Substitutions in a nanobody against a bacterial CoA-binding domain-containing protein

Target sequence: MDLKEIMNYKTYVVLGSTDNEEKYAYKIKKTLLENDCLAVGVPKDYQSIDEVPFEIDVLDFCINPKFGLELLKNSTKNIKAAVFQPGAENQDIENILKEKNIPFIKGCLLVGCSLYGKK

Starting nanobody (VHH), numbered sequentially like the target: QVQLQESGGGLVQAGGSLRLSCAASERTFSIFAVGWFRQAPGREREFLAQIYRYAGVTYYAESVKDRTTISRDNAKNTVYLEMNNLNADDTGIYFCAALRGPGGPRPGEFDYWGQGTQVTVSS

Co-folded model of the target and the binder:
Amino acid sequence: MDLKEIMNYKTYVVLGSTDNEEKYAYKIKKTLLENDCLAVGVPKDYQSIDEVPFEIDVLDFCINPKFGLELLKNSTKNIKAAVFQPGAENQDIENILKEKNIPFIKGCLLVGCSLYGKK
Amino acid sequence: QVQLQESGGGLVQAGGSLRLSCAASERTFSIFAVGWFRQAPGREREFLAQIYRYAGVTYYAESVKDRTTISRDNAKNTVYLEMNNLNADDTGIYFCAALRGPGGPRPGEFDYWGQGTQVTVSS
């Protein structure tokens, strides 16, 4: 699985500070929306992953790994793929993703949108 | 500002179908998420379905998802709700609602509401 395959998906949950214009998570959410993807932030738009009403294709980790781990551990939602932004990686998160058979990559979604996004 | 207008309500026989329309007169409706709700007498407003602006994603209440379709016609600036296999419990006032962005489906997240259209299911 690579960044091109990820960008074929349509629904995204960005874990991070998606309401703060100074943060990478904000830029990712905004850019996804500009590229005709449905994107919401957790915990900012919904308090948890399970409160997101739609089916989740991609879970994007753009948050302190300790908080990302807690959000994932408390979720029962089906997720098709995950992406780690720089610094969001965590071995315990990766172990949970592997147990759930969720493929994941490390990659920049801004680059993904730039190369493969719909305008 | 957005003005929403529902149509297509009325009397329907049990087992029949309905198709409701939600139109906006002067603005590109395609930039809004649109939801349908209903309210039976003495009950709280119930979410039915939502269509998002982005990627054409739809979301349905579990109780009606098997017999309900929400769709959008951008050329007509209209969102539709189709519901099949109606029964008496489907009687009520049906509202469309709109919001900017990827929010919903809670009623408090919707900024604009139509006046509603009555649907009455007879046996």
């Amino acid at each position: 699985m690579d960044l091109k395959e990820i960008m074929n998906y349509k629904t995204y949950v960005v874990l991070g500070s998606t309401d703060n214009e100074e943060k990478y998570a904000y830029k990712i959410k905004k850019t996804l929306l500009e590229n005709d993807c449905l994107a919401v932030g957790v915990p900012k738009d919904y308090q948890s992953i399970d409160e997101v009403p739609f089916e989740i294709d991609v879970l994007d980790f753009c948050i302190n790994p300790k908080f990302g781990l807690e959000l994932l551990k408390n979720s029962t939602k089906n997720i098709k793929a995950a992406v780690f932004q720089p610094g969001a990686e965590n071995q315990d998160i990766e172990n949970i993703l592997k147990e759930k058979n969720i493929p994941f990559i490390k990659g920049c979604l801004l680059v993904g949108c730039s190369l493969y996004g719909k305008k | 500002q957005v003005q929403l207008q529902e149509s297509g309500g009325g009397l329907v026989q049990a087992g029949g179908s309905l198709r409701l329309s939600c139109a906006a007169s002067e603005r590109t409706f395609s930039i809004f998420a649109v939801g349908w709700f209903r309210q039976a007498p003495g009950r709280e407003r119930e979410f039915l379905a939502q269509i998002y602006r982005y990627a054409g994603v739809t979301y349905y209440a579990e109780s009606v998802k098997d017999r309900t379709t929400i769709s959008r016609d951008n050329a007509k600036n209209t969102v539709y709700l189709e519901m099949n296999n109606l029964n008496a419990d489907d009687t009520g006032i049906y509202f469309c609602a709109a919001l900017r962005g990827p929010g919903g489906p809670r009623p408090g997240e919707f900024d604009y509401w139509g006046q509603g259209t009555q649907v009455t299911v007879s046996s």

All structures and binding outcomes described here were predicted by computation, and none was measured experimentally.

Round 1 combined Y52L and V57M in the binder's CDR2. Tyr52 had packed against target Leu38 and Phe54, and Val57 against target Thr11 and Leu38. The calculation disfavored the pair, and no reliable binding mode emerged. Losing an aromatic ring while lengthening a neighboring side chain may have spoiled the fit around target Leu38.

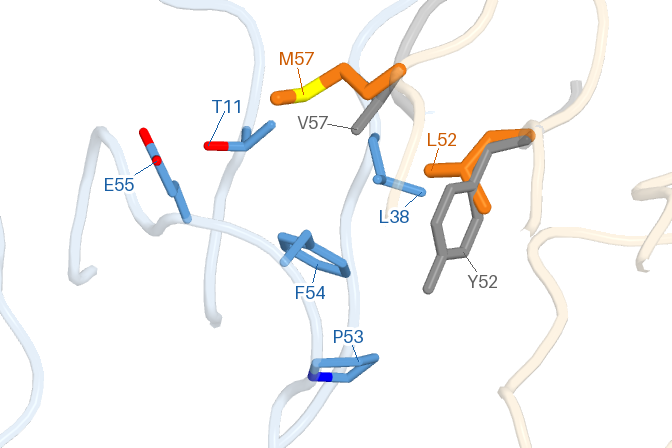
Y52L and V57M overlaid on the earlier pose near target Thr11, Leu38 and Phe54, with old side chains gray, new ones orange and target residues blue. Here and below, any dashes link polar atoms that lie close in one sampled model; the text follows the consensus of the predictions, so the two can differ.

Round 2 tested R53G in CDR2 and P105L in CDR3. Binder Arg53 had only grazed target Asp36, while Pro105 rested on target Pro53. This variant was disfavored and could not be placed with confidence. Adding a glycine and removing a proline both tend to loosen loops, so either could have been responsible.

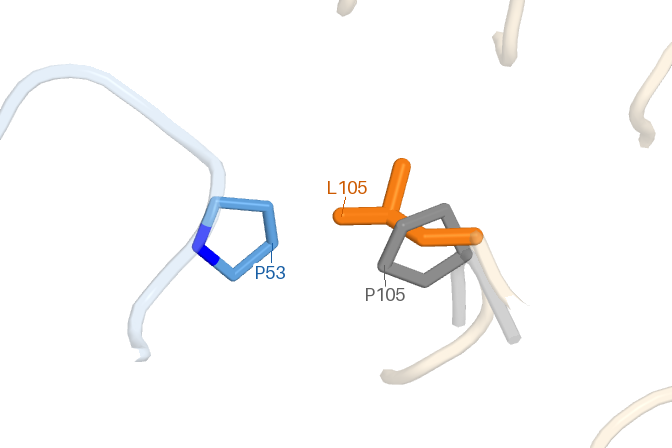
P105L overlaid on the earlier pose beside target Pro53.

Round 3 introduced R100V at a CDR3 position with no persistent target contact. The calculation strongly favored it, and it became the current lead. Val100 also stayed off the target, but binder Phe32 gained packing on target Leu38, and binder Pro102 on target Asp45. The backbone hydrogen bond to target Tyr46 passed from binder Gly104 to Gly103. The effect was probably indirect, with a compact, branched residue letting CDR3 settle differently than the long, charged arginine had.

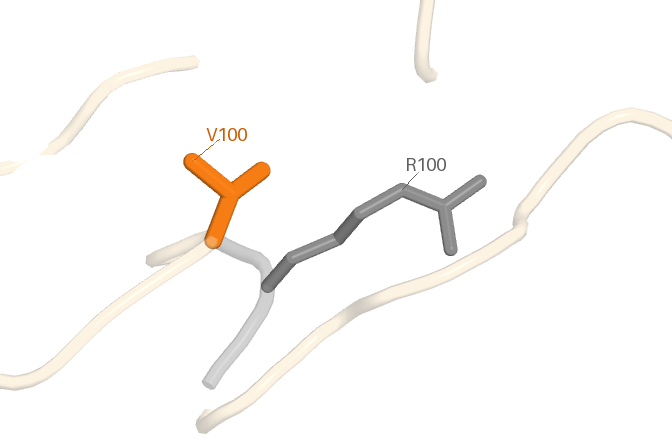
R100V, with no target residue near enough to be drawn.

In round 4, Y54V replaced a CDR2 tyrosine that lay against target Leu33, Cys37 and Leu38. It was strongly disfavored, and the model yielded no dependable pose. A broad ring probably covered this largely hydrophobic patch in a way that valine could not.

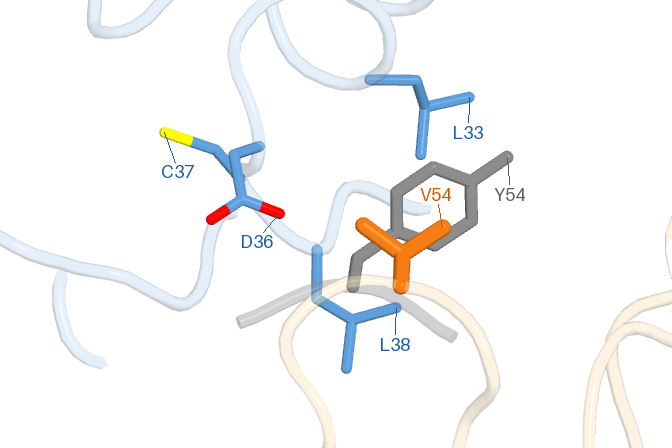
Y54V with target Leu33, Asp36, Cys37 and Leu38.

Round 5 paired Y59V in CDR2 with G104M in CDR3. Binder Tyr59 had packed on target Pro53, and Gly104 had only brushed target Tyr46 and Pro53. Strongly favored by the calculation, both substitutions entered the current lead. Val59 now met target Phe54, and Met104 lay against target Tyr46. Methionine offers a flexible nonpolar surface that suits an aromatic ring, although this round could not divide the gain between the two changes.

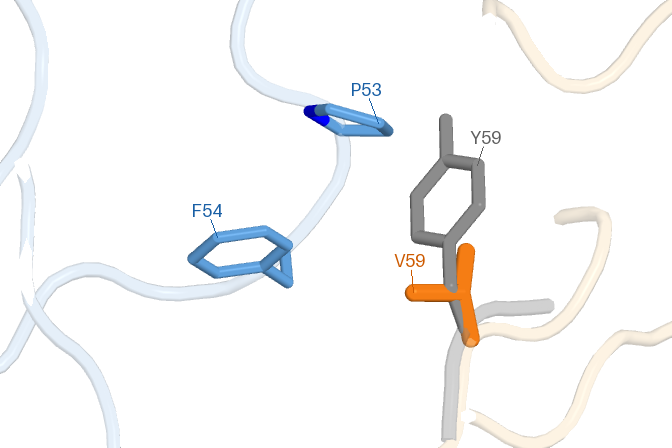
Y59V beside target Pro53 and Phe54.

Round 6 made F32W in CDR1 and V59M in CDR2, where the old residues touched target Leu38 and Phe54, respectively. The calculation was essentially indifferent, and the current lead was retained. Trp32 spread across target Leu33, Leu38 and Val40, while Met59 contacted target Pro53 in place of Phe54. The wider coverage brought no net benefit, though opposing effects could have canceled.

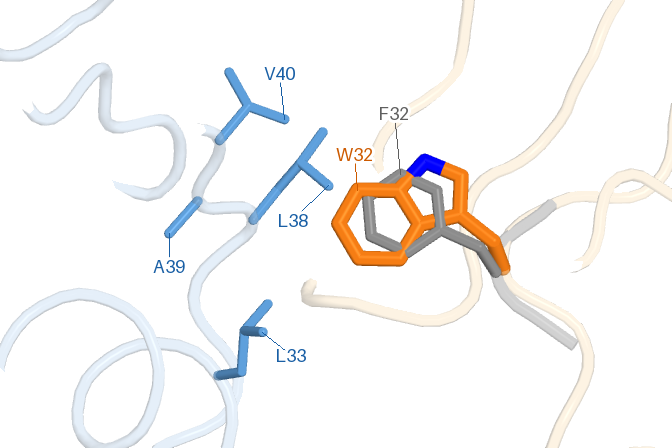
F32W with target Leu33, Leu38, Ala39 and Val40.

Round 7 applied V59Y alone, restoring the original tyrosine where valine had packed on target Phe54. The reversion was disfavored. Tyr59 returned to target Pro53 and did not keep the Phe54 contact, suggesting that valine fitted this nonpolar spot better in this background.

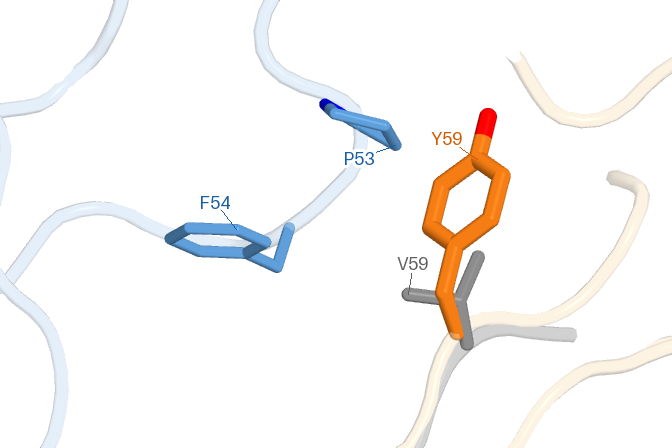
V59Y beside target Pro53 and Phe54.

In round 8, Y52T removed the binder ring that touched target Leu38 and Phe54. The calculation strongly disfavored the substitution and found no convincing arrangement of the complex. Threonine keeps a hydroxyl group but was probably too short to bridge these hydrophobic side chains.

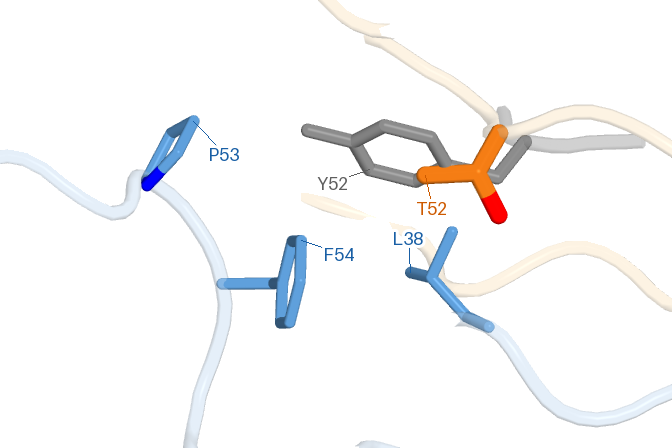
Y52T overlaid on the earlier pose near target Leu38, Pro53 and Phe54.

Round 9 combined F32I with G103L. Binder Phe32 had packed on target Leu38, and the Gly103 backbone had hydrogen-bonded to target Tyr46. The result was strongly disfavored. The binder shifted, and neither new residue held a lasting contact. Binder Pro102 also left target Asp45 and Tyr46, and binder Pro105 left target Pro53. A side chain at position 103 may have disrupted the CDR3 turn, with the lost ring at position 32 possibly contributing.

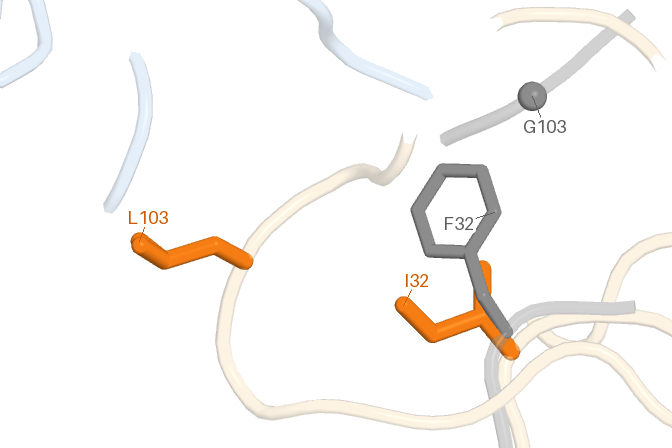
F32I and G103L, with the earlier binder overlaid on the new pose and no target residue near enough to be drawn.

Round 10 tested V57N and P102V. Binder Val57 had sat on target Thr11 and Leu38, and Pro102 on target Val40, Asp45 and Tyr46. The calculation strongly disfavored this combination, leaving its placement uncertain. Asparagine brought a polar amide to a mostly nonpolar contact, while valine lacked proline's backbone constraint, and either might explain the loss.

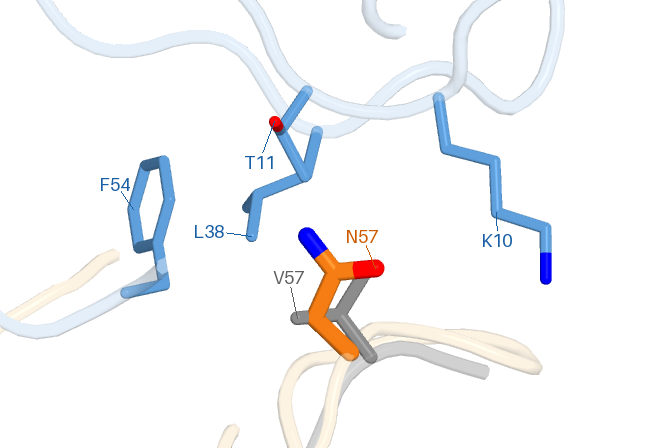
V57N overlaid on the earlier pose near target Lys10, Thr11, Leu38 and Phe54.

Round 11 brought together Y52R and G103F, altering the binder's packing on target Leu38 and Phe54 and the residue hydrogen-bonded to target Tyr46. These substitutions were strongly disfavored, and no trustworthy pose was obtained. A charged group beside hydrophobic residues and a bulky ring in place of glycine were both plausible liabilities.

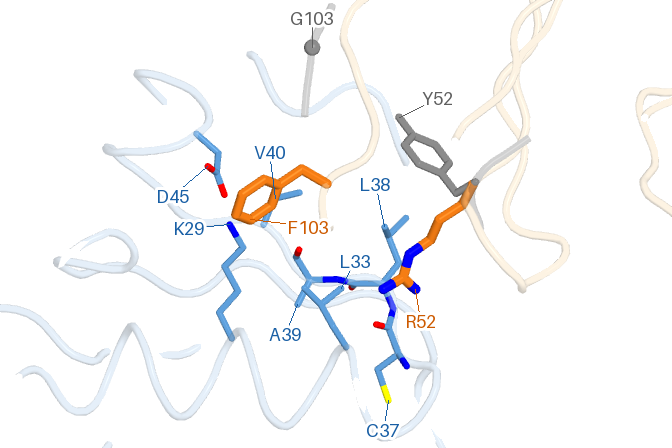
Y52R and G103F overlaid on the earlier pose, with target residues including Leu33, Leu38, Val40 and Asp45.

In round 12, Y52G and P102D replaced the binder residues lying on target Leu38 and Phe54 and on target Val40, Asp45 and Tyr46, respectively. The calculation came out strongly against the variant, without settling on a binding mode. Glycine removed the side chain at position 52 entirely, and an aspartate at position 102 may have been repelled by target Asp45.

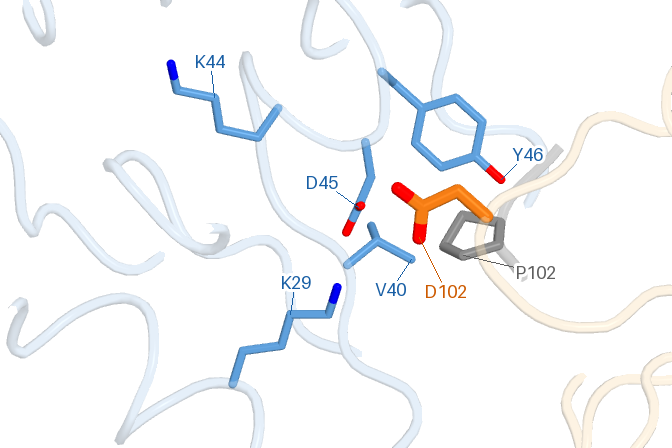
P102D overlaid on the earlier pose, with target residues including Val40, Asp45 and Tyr46.

Round 13 examined Y54S, at the binder tyrosine covering target Leu33, Cys37 and Leu38. It was disfavored. Ser54 retained contact with target Leu38 alone, which suggested that a small hydroxyl-bearing residue could not stand in for the ring's surface.

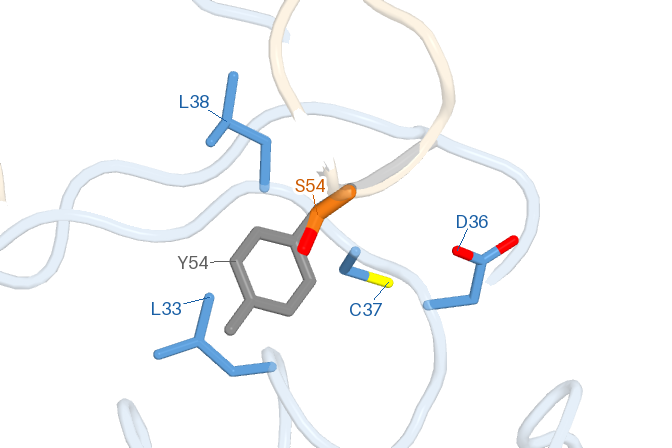
Y54S with target Leu33, Asp36, Cys37 and Leu38.

Round 14 coupled V59Y with G103V. Binder Val59 had touched target Phe54, and Gly103 had supplied the backbone hydrogen bond to target Tyr46. The pair was strongly disfavored by the calculation. Tyr59 scarcely reached target Pro53, and Val103 only skimmed target Asp45, without the hydrogen bond. Binder Pro102 lost target Tyr46, and binder Pro105 lost target Pro53. Because V59Y alone had cost less, the additional damage probably came from Val103 distorting the loop.

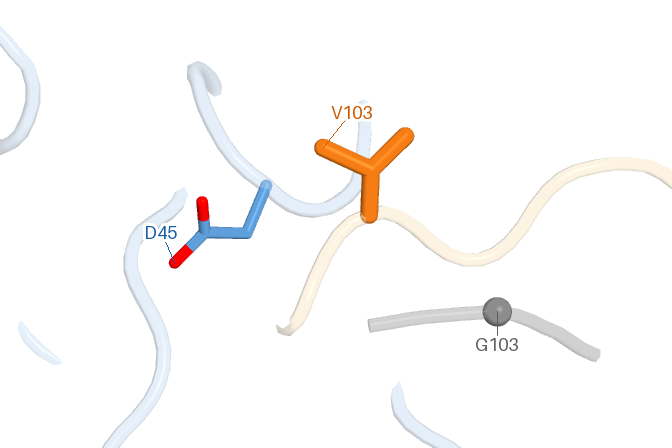
G103V near target Asp45, with the earlier binder overlaid on the new pose.

Round 15 substituted proline for the binder tyrosine on target Leu33, Cys37 and Leu38, giving Y54P. The calculation disfavored it. Pro54 kept target Leu33 and Leu38 but not Cys37. Like valine and serine, proline probably offered too little surface, although the contacts did not explain why valine had fared worst.

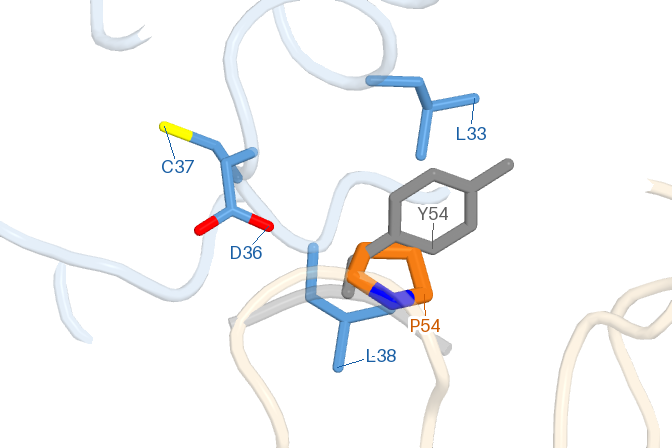
Y54P with target Leu33, Asp36, Cys37 and Leu38.

Round 16 joined F29S in CDR1 with V59Y. Binder Phe29 had made no sustained target contact, and Val59 had packed on target Phe54. This variant was favored and became the current lead. Ser29 remained off the target, but Tyr59 now touched both target Pro53 and Phe54. Binder Tyr52 gained a hydrogen bond to the backbone of target Pro53, and binder Tyr54 added packing on target Asp36. Since V59Y alone had been disfavored, the difference pointed to F29S, perhaps acting through a change in CDR1 that adjusted how CDR2 sat.

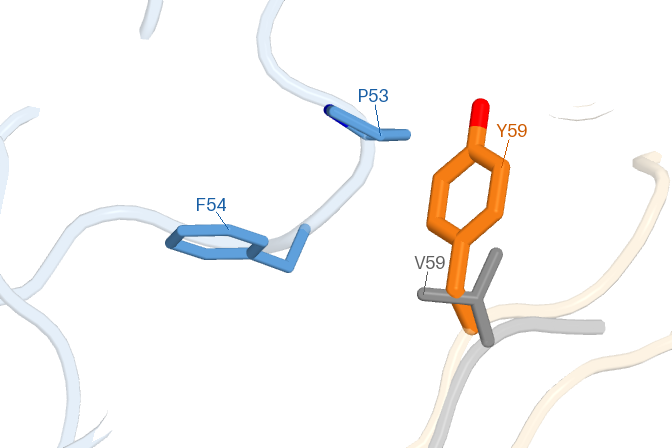
V59Y beside target Pro53 and Phe54.

Round 17 tested F32L and Y52I. Both binder rings had packed on target Leu38, and Tyr52 had also contacted target Phe54 and hydrogen-bonded to the target Pro53 backbone. The calculation strongly disfavored the pair and produced no well-defined complex. Hydrophobicity alone was apparently insufficient at one or both positions, and isoleucine could not supply the hydrogen bond.

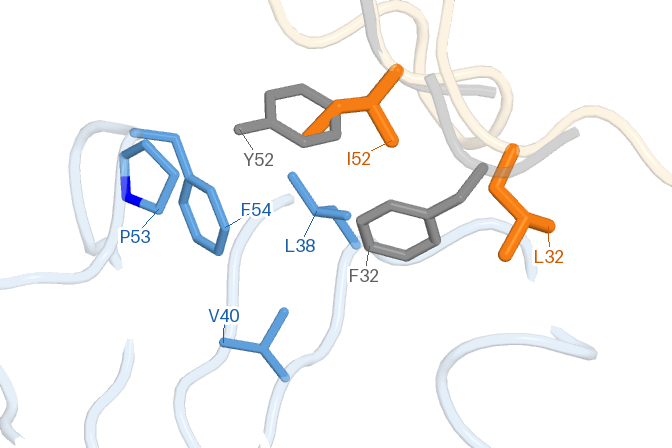
F32L and Y52I overlaid on the earlier pose near target Leu38, Val40, Pro53 and Phe54.

Round 18 combined Y52F and A55L in CDR2. Binder Tyr52 had packed on target Leu38 and Phe54 and hydrogen-bonded to the Pro53 backbone, while Ala55 had touched target Lys10 and made a backbone hydrogen bond to target Asp36. The variant was strongly disfavored. Phe52 preserved the packing, and Leu55 lay against target Lys10 and Asp36, but both hydrogen bonds disappeared. The missing hydroxyl, a backbone displaced by the larger leucine, or both could account for the decline.

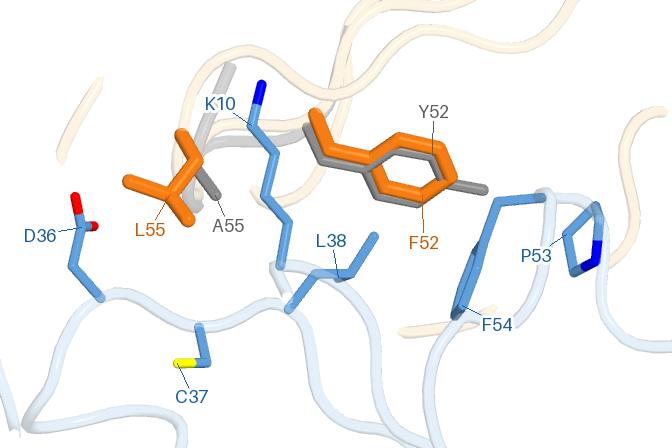
Y52F and A55L, with target residues including Lys10, Asp36, Leu38, Pro53 and Phe54.

The best design overall came from round 16. It carried F29S, R100V and G104M, with position 59 restored to tyrosine. The calculation strongly favored it over the starting nanobody and predicted its interface with confidence.

Final sequence: QVQLQESGGGLVQAGGSLRLSCAASERTSSIFAVGWFRQAPGREREFLAQIYRYAGVTYYAESVKDRTTISRDNAKNTVYLEMNNLNADDTGIYFCAALVGPGMPRPGEFDYWGQGTQVTVSS

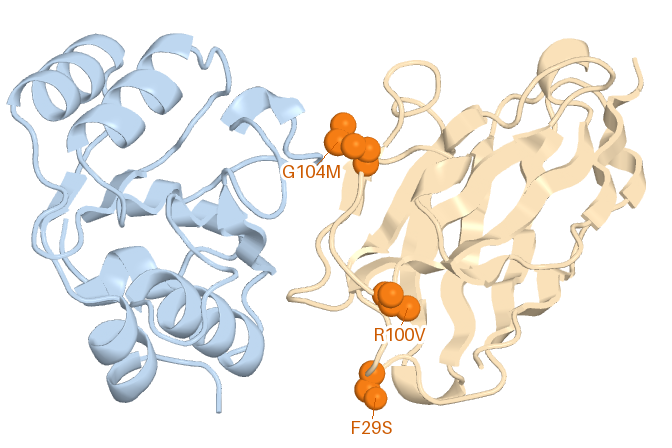
The final complex, with the target pale blue, the binder pale orange and side chains that differ from the start shown as orange spheres.

Overall, the predictions favored a binder that surrounded target Leu38, on a strand, with aromatic Phe32, Tyr52 and Tyr54 and compact, nonpolar Val57. Tyr52 also reached target Phe54 and the Pro53 backbone, while Tyr54 extended over target Leu33, Asp36 and Cys37. Small Ala55 allowed a backbone hydrogen bond to target Asp36. Position 32 accommodated tryptophan in a paired change, and the preference for valine or tyrosine at position 59, beside target Pro53 and Phe54, appeared to depend on the rest of the binder.

In CDR3, the predictions favored Pro102 against target Val40, Asp45 and Tyr46, Gly103 hydrogen-bonded to target Tyr46, Met104 on target Tyr46 and Glu51, and Pro105 on target Pro53. Away from the contact surface, they favored the smaller Val100 and Ser29. The clearest changes to avoid were shrinking binder Tyr52 or Tyr54 and adding a side chain at Gly103. Replacing either CDR3 proline, changing Val57, enlarging Ala55 or making position 32 aliphatic also appeared only in disfavored variants, although always alongside another substitution.